Side-chain swaps in a minibinder against an AhpC/TSA domain protein

The target is the alkyl hydroperoxide reductase subunit C/thiol specific antioxidant domain-containing protein from an Acidobacteriota bacterium.

Target sequence: MFLRRWKLSGAAVLFLLVSCGRTSSDSIADFLKNKQAAVFVFLAPDCPLSQNYTRTLNELRTQFQPQRVEFYAVFAADAAVDDFVSHYKITFPVVLDRDFKLADFFGATKTPEVFAVDSNGRGIYKGAIDNWAPELGQHRTVITEHYLLDALNSLVQHEAVRTKQTNAVGCLIERARR

Starting binder sequence: QEEYDITEWMRRFRQNMRFMYRVYRRRGGRRGFRRSLARMLRSFESERRRRRFRRFFRRFLREEQ

In silico complex, binder last:
Amino acid sequence: MFLRRWKLSGAAVLFLLVSCGRTSSDSIADFLKNKQAAVFVFLAPDCPLSQNYTRTLNELRTQFQPQRVEFYAVFAADAAVDDFVSHYKITFPVVLDRDFKLADFFGATKTPEVFAVDSNGRGIYKGAIDNWAPELGQHRTVITEHYLLDALNSLVQHEAVRTKQTNAVGCLIERARR
Amino acid sequence: QEEYDITEWMRRFRQNMRFMYRVYRRRGGRRGFRRSLARMLRSFESERRRRRFRRFFRRFLREEQ
Repeated sequence: MFLRRWKLSGAAVLFLLVSCGRTSSDSIADFLKNKQAAVFVFLAPDCPLSQNYTRTLNELRTQFQPQRVEFYAVFAADAAVDDFVSHYKITFPVVLDRDFKLADFFGATKTPEVFAVDSNGRGIYKGAIDNWAPELGQHRTVITEHYLLDALNSLVQHEAVRTKQTNAVGCLIERARR
Repeated sequence: QEEYDITEWMRRFRQNMRFMYRVYRRRGGRRGFRRSLARMLRSFESERRRRRFRRFFRRFLREEQ
């Protein structure tokens, strides 16, 4: 029988990797406990566009909280995070992504950048919050595209999300040299 | 249809830069603040936008003195 050859040398290596047990999916599962969805919002205290979106994010969180949608403010290591949260009155949980594990898991590259996932951790939307800032240094007087809002409305109405991805505008997430 | 409000953007930017300057000067002085500025400049995809940002930032620094 050709099926006797379970003793592949790669199996021992795979077993050691599996026994490590430290995957980013475990972290995502904890964020989704008792939630229909979660929005991970990447922010930086020294990013003017992150600063300008704090009120919008608080309002969106308030709007969707009754439908068990949570928001998480994700920051890289920065001593100014507490000052930012206090000054701009962030109303939702803060997560310090000191080792960039959440940024790597989502592929986040900018602030502000949002990643909405359903209760199973499947991505429903990623990108910009809306089209207010088409590029750094410019704001529209009228917002005509509400990407995150539309995605969350479709999710809570059990409808397919029409726009699943946009390009975020913002400051680059830069890594510490280590 | 698509109107851009550069005056309101500059007003918000100035207010936010005052907060950021105060906080980062407390942490790491002018060097820490300038490091954050350099990071923002690398985020612009065009040199035209980087030049505009530098002009606005220089004006901000003059007004804070």

Every structure here is modeled, and every binding outcome is a prediction drawn from those models rather than a measurement.

Step 1. R39S with M40P yields a binder predicted to grip the target just as firmly as the incumbent, the best design so far, which here is the starting sequence. In the binder's second helix, serine gives up R39's salt bridge to target D46 and hydrogen bond to the target L172 backbone. Proline keeps M40's contact with target P48 but not C171. New first-helix contacts with target F84 and H87 may compensate. Neither swap is kept.

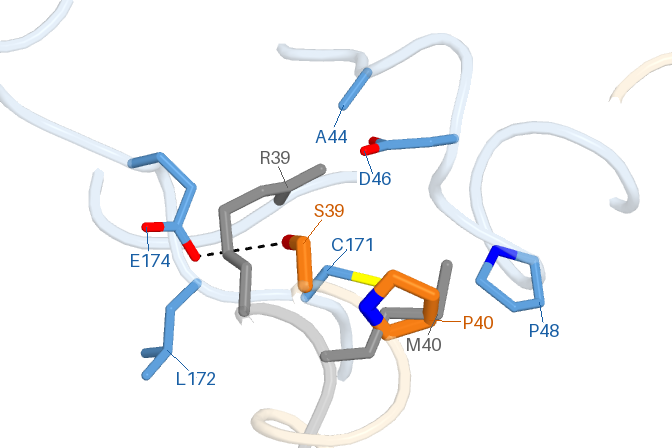
R39S and M40P near target D46, P48, C171, L172 and E174, with old side chains gray, new ones orange and target residues blue. The close-ups each come from a single predicted structure, whose polar contacts are dashed; only those that persist from model to model count as bonds in the text.

Step 2. W9F with N16H, both in the first helix, is an affinity-neutral change in the model and is set aside. Phenylalanine still lies against target G137 and H139, but loses Q138 and tryptophan's hydrogen bond to H139. Histidine preserves asparagine's hydrogen bonds to target Q51, N52 and Y88 and adds packing, so loss and gain may cancel.

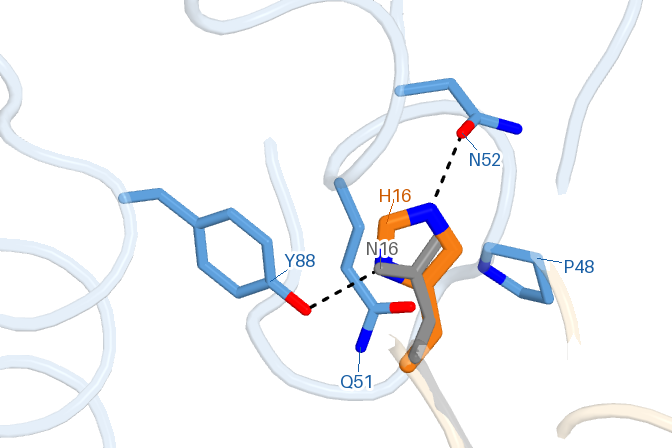
N16H with target P48, Q51, N52 and Y88.

Step 3. E3N with S43F versus the incumbent: predicted weaker, and discarded. Near the binder's N-terminus, E3 makes a backbone hydrogen bond with target T141, which asparagine only grazes. The bulky F43 reaches target P48, L49, L136 and G137 but abandons serine's hold on C171 and the L172 backbone. Either loss could be responsible.

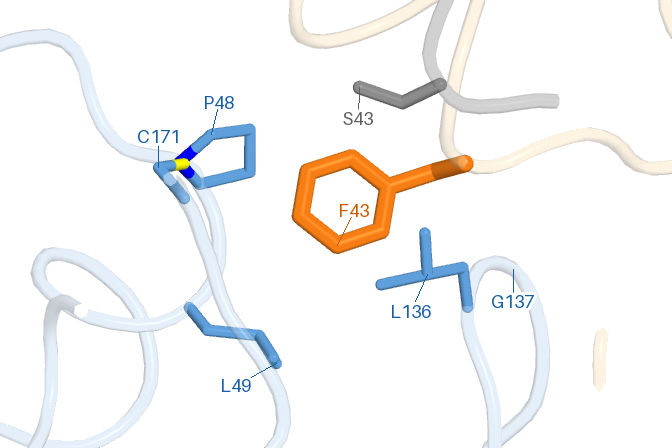
S43F near target P48, L49, L136, G137 and C171, with the old binder overlaid on the new pose.

Step 4. What Y24Q does, in the model, is leave binding as it was. The first-helix tyrosine rests against target D46, whereas glutamine finds no lasting partner. That packing appears dispensable, and the incumbent stands.

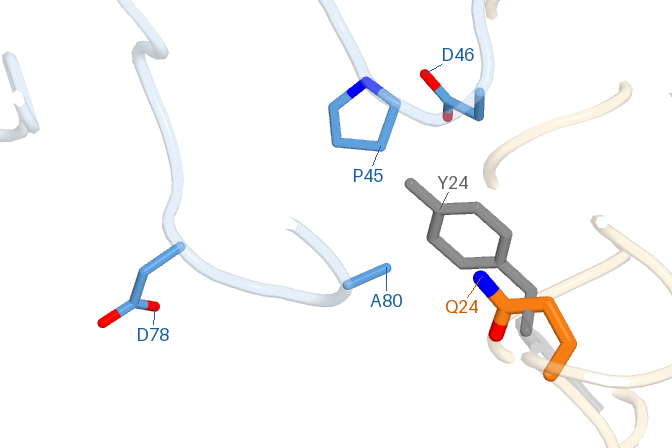
Y24Q with target P45, D46, D78 and A80.

Step 5. When E2Q and R42V are modeled together, the complex is destabilized, so both are dropped. Glutamine gives a previously idle position a contact with target R140. Valine, short and uncharged, cannot continue R42's salt bridge from the second helix to target E174, the likelier source of the loss.

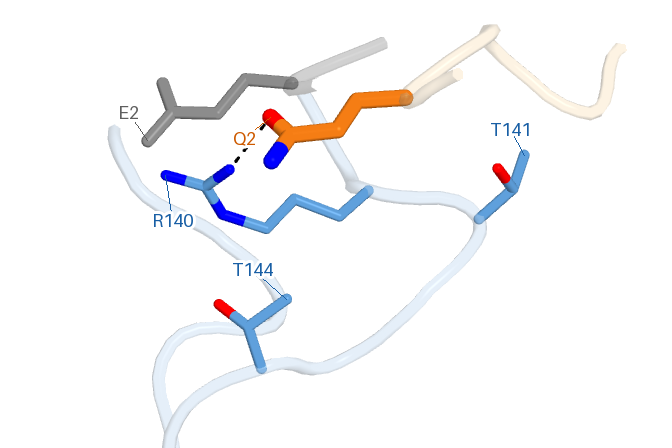
E2Q with target R140, T141 and T144.

Step 6. The F19M and F44Y variant is expected to bind less tightly than the incumbent, which stays. Methionine in the first helix retains target H87 and Y88 but loses D83. Tyrosine, in the loop after the second helix, meets target L136 as phenylalanine does. Its hydroxyl may suit that greasy neighbor poorly, but the swaps cannot be judged separately.

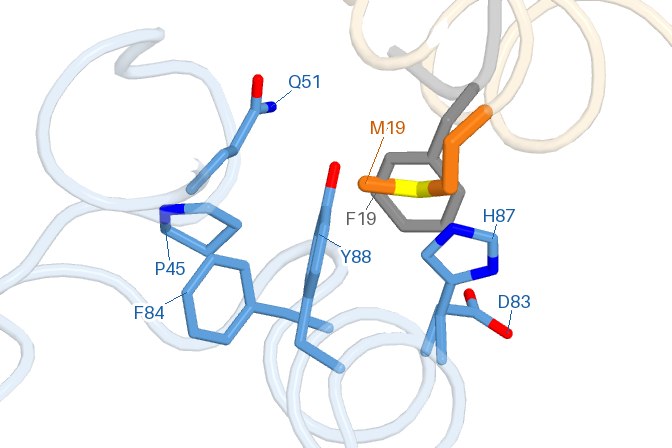
F19M with target D83, F84, H87 and Y88.

Step 7. W9F with Y24R yields a binder predicted to hold on about as firmly as the incumbent, and is not adopted. F9 here loses steady contact with the target's G137–H139 stretch. R24 replaces simple packing with salt bridges to target D46 and D78, a charge match that may offset the loss.

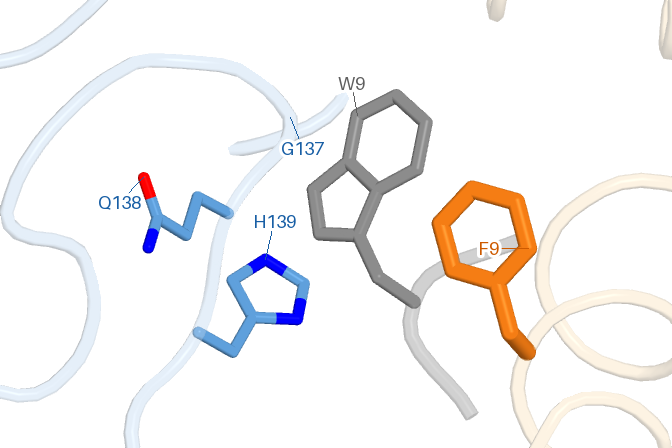
W9F with target G137, Q138 and H139.

Step 8. R26H with F44W is a predicted affinity-reducing change and is discarded. Histidine, shorter than arginine and mostly neutral, loses the first helix's salt bridge to target D83. Tryptophan shifts from target L136 to C171, and binder S36 lets go of target D46. Both swaps remain suspects.

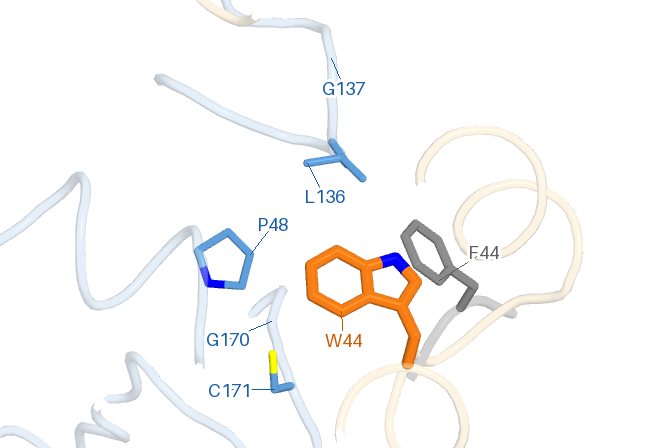
F44W with target P48, L136, G137, G170 and C171.

Step 9. R42G versus the incumbent: weaker by prediction, so arginine stays. The salt bridge to target E174 disappears, and binder Y4 and F13 also lose packing. Glycine may loosen the helix, but the bridge is the loss shared with step 5, which suggests that the positive charge matters.

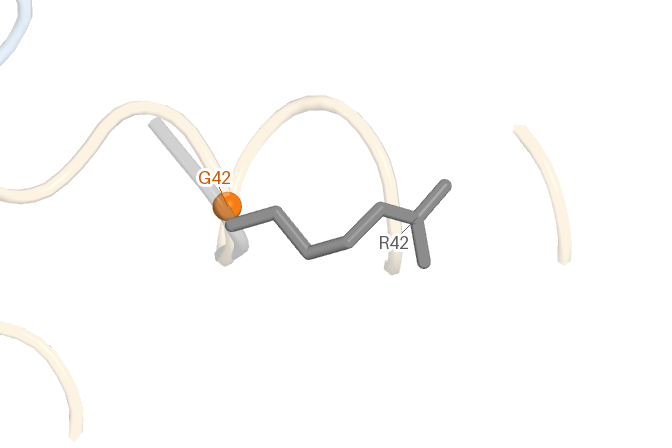
R42G, with the old binder overlaid on the new pose and no target residue close enough to draw.

Step 10. What D5V and R42E do together is reduce predicted binding, and neither is kept. Valine merely brushes target H139 and T141, losing D5's backbone hydrogen bond to H139. Glutamate makes no stable contact and would be expected to repel target E174, consistent with the earlier swaps at binder position 42.

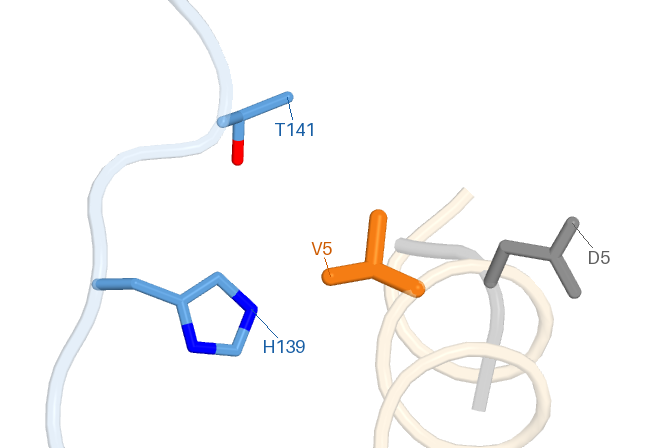
D5V near target H139 and T141, with the old binder overlaid on the new pose.

Step 11. When D5E and R49S are modeled, the complex is essentially unaffected, leaving the incumbent in place. E5 trades the backbone bond with target H139 for a hydrogen bond to T141. In the third helix, serine replaces R49's salt bridge to target E135 with hydrogen bonds to E135 and the L136 backbone. Binder S46 and R52 add bonds nearby, so this region seems to accept alternative polar arrangements.

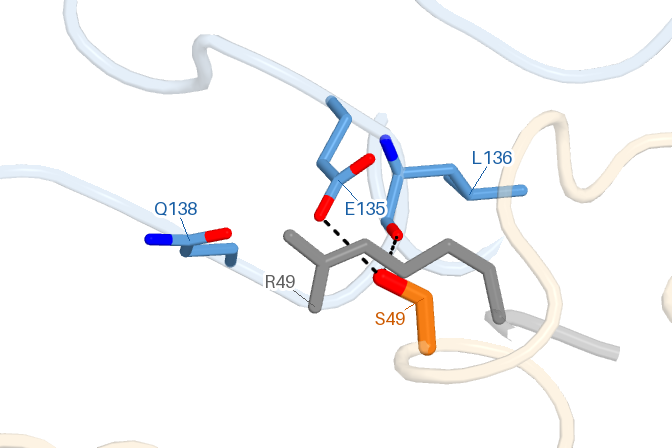
R49S with target E135, L136 and Q138.

Step 12. The M40K variant is predicted to bind less tightly than the incumbent and is dropped. Methionine nestles against target P48 and C171, while the lysine variant cannot be placed reliably. Since nonpolar proline is tolerated in step 1, burying a charge in this hydrophobic spot is a plausible cause.

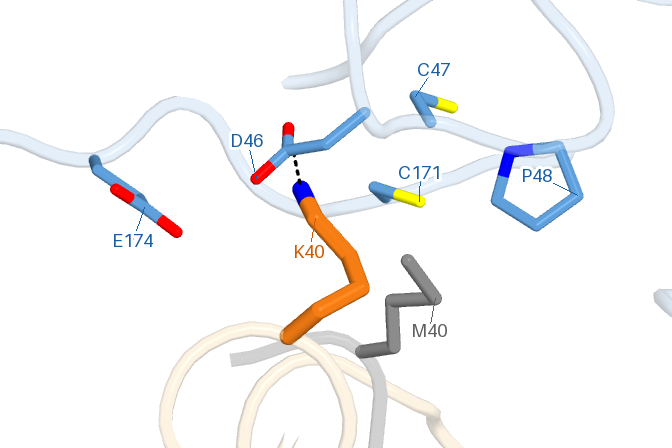
M40K with target D46, P48, C171 and E174.

Step 13. S43F alone yields a binder expected to grip less firmly, so serine remains. The ring touches target L136, G170 and C171, but the hydrogen bond to the L172 backbone again vanishes. As in step 3, extra bulk apparently cannot replace a small, well-placed polar group.

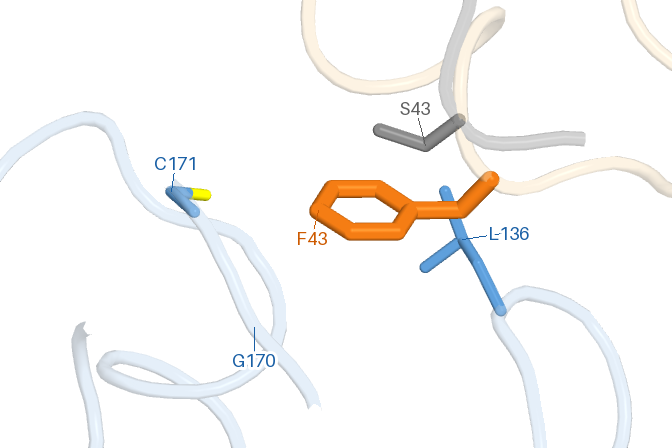
S43F near target L136, G170 and C171, with the old binder overlaid on the new pose.

Step 14. F19H is a predicted affinity-enhancing change and becomes the incumbent. Phenylalanine packs against target D83, H87 and Y88; histidine keeps only H87, while binder N16 gains packing on target Y88. The contacts do not explain the improvement well, though a polar ring may suit this partly polar surface.

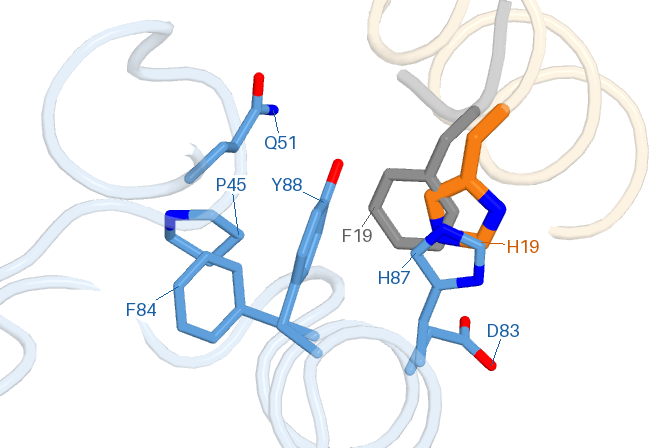
F19H with target Q51, D83, H87 and Y88.

Step 15. D5Y with R39A versus the new incumbent: predicted far weaker, and rejected. No reliable pose emerges. The swaps replace residues that anchor the binder to target H139 and T141 and to D46, L172 and E174. Serine at 39 and glutamate at 5 are tolerated in earlier pairs, so the cause may be these particular replacements or disturbing both anchors at once.

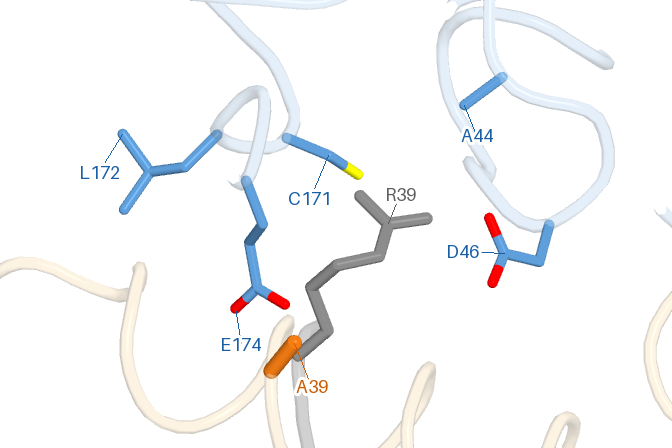
R39A near target D46, C171, L172 and E174, with the variant overlaid on the earlier design's pose.

Step 16. What W9F and M20T do is boost predicted binding, and both are carried forward. F9 again keeps target G137 and H139 while losing Q138 and the hydrogen bond. In the first helix, threonine gives up methionine's contact with target P45, retains D46 and takes over a hydrogen bond to Q51 from binder N16. Binder H19 also gains packing on target Y88. Earlier W9F pairs are neutral, which hints at threonine without isolating it.

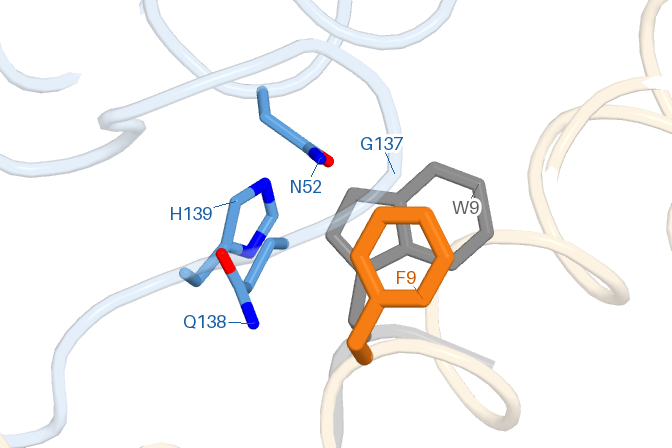
W9F with target N52, G137, Q138 and H139.

Step 17. When F13L and N16H are modeled, the complex is stabilized, and this variant becomes the incumbent. Leucine preserves the first helix's hydrophobic contact with target P48. Histidine keeps the hydrogen bonds to target N52 and Y88 and the packing on Q51, and adds packing on Y88. Binder Y24 gains a hydrogen bond to target D46. N16H brings no gain in step 2, so its partner or the changed surroundings may matter.

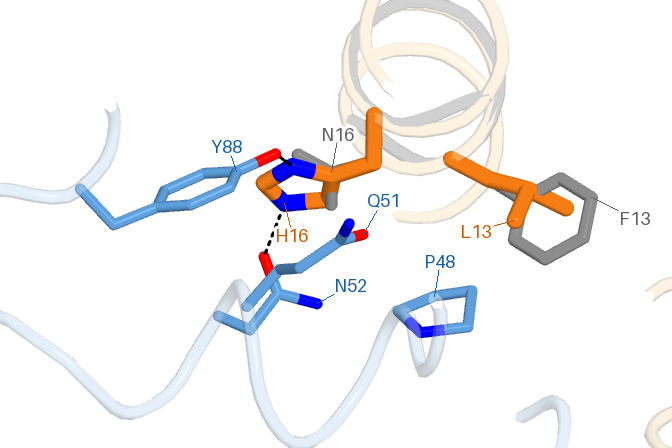
N16H and F13L with target P48, Q51, N52 and Y88.

Step 18. The S36V and F44M variant is predicted to bind far less tightly than the incumbent and is discarded. Valine in the second helix still touches target D46 but cannot hydrogen-bond to it, and binder Y24 loses its bond there too. Methionine retains contact with target L136. Depriving a carboxylate of these partners could be costly, though losing the F44 ring may contribute.

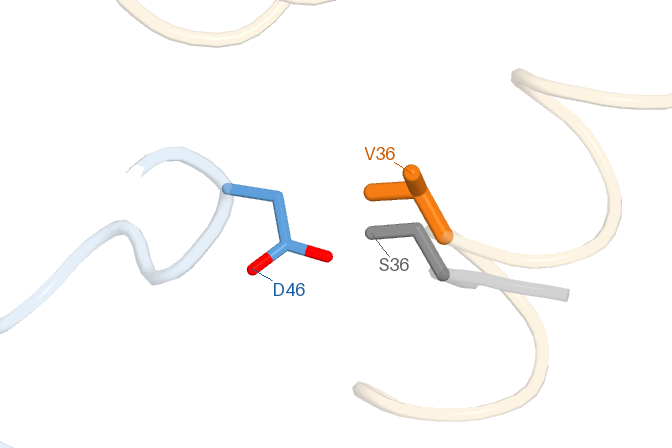
S36V with target D46.

The best design carries W9F, F13L, N16H, F19H and M20T, all in the first helix. It has a confidently modeled interface and is predicted to bind far better than the start.

Final binder sequence: QEEYDITEFMRRLRQHMRHTYRVYRRRGGRRGFRRSLARMLRSFESERRRRRFRRFFRRFLREEQ

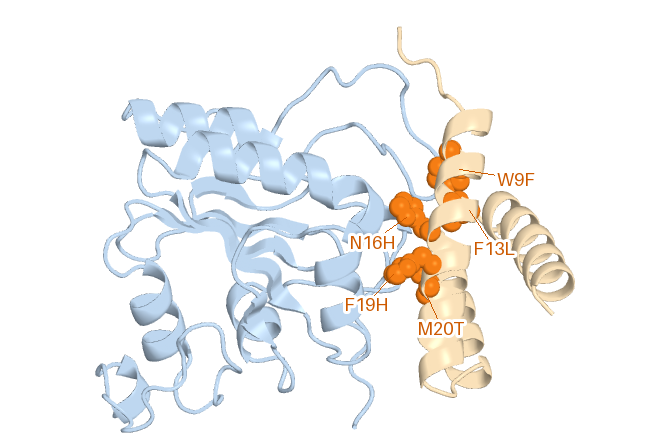
The final complex, with the target pale blue, the binder pale orange and side chains that differ from the start as orange spheres.

The predictions favor a first helix that meets target Q51, N52, H87 and Y88 with polar side chains: histidines at binder positions 16 and 19 and threonine at 20. Of these, only H19 shows a gain on its own. Nonpolar residues at binder 13 and 40 cover target P48, and rings at 9 and 44 rest on target G137/H139 and L136. The binder's N-terminal backbone pairs with target H139 and T141.

The target's acidic residues appear to want positive charges or hydrogen-bond donors: binder R42 for E174, R26 for D83 and S36 for D46. Binder S43 is best left small and polar for the target L172 backbone. Binder positions 24, 39 and 49 allow some latitude. The models disfavor lysine at 40, phenylalanine at 43 and removing the arginine at 42. With less certainty, since these come only in pairs, they also discourage replacing R26, S36 or F44 and putting hydrophobic residues at 5.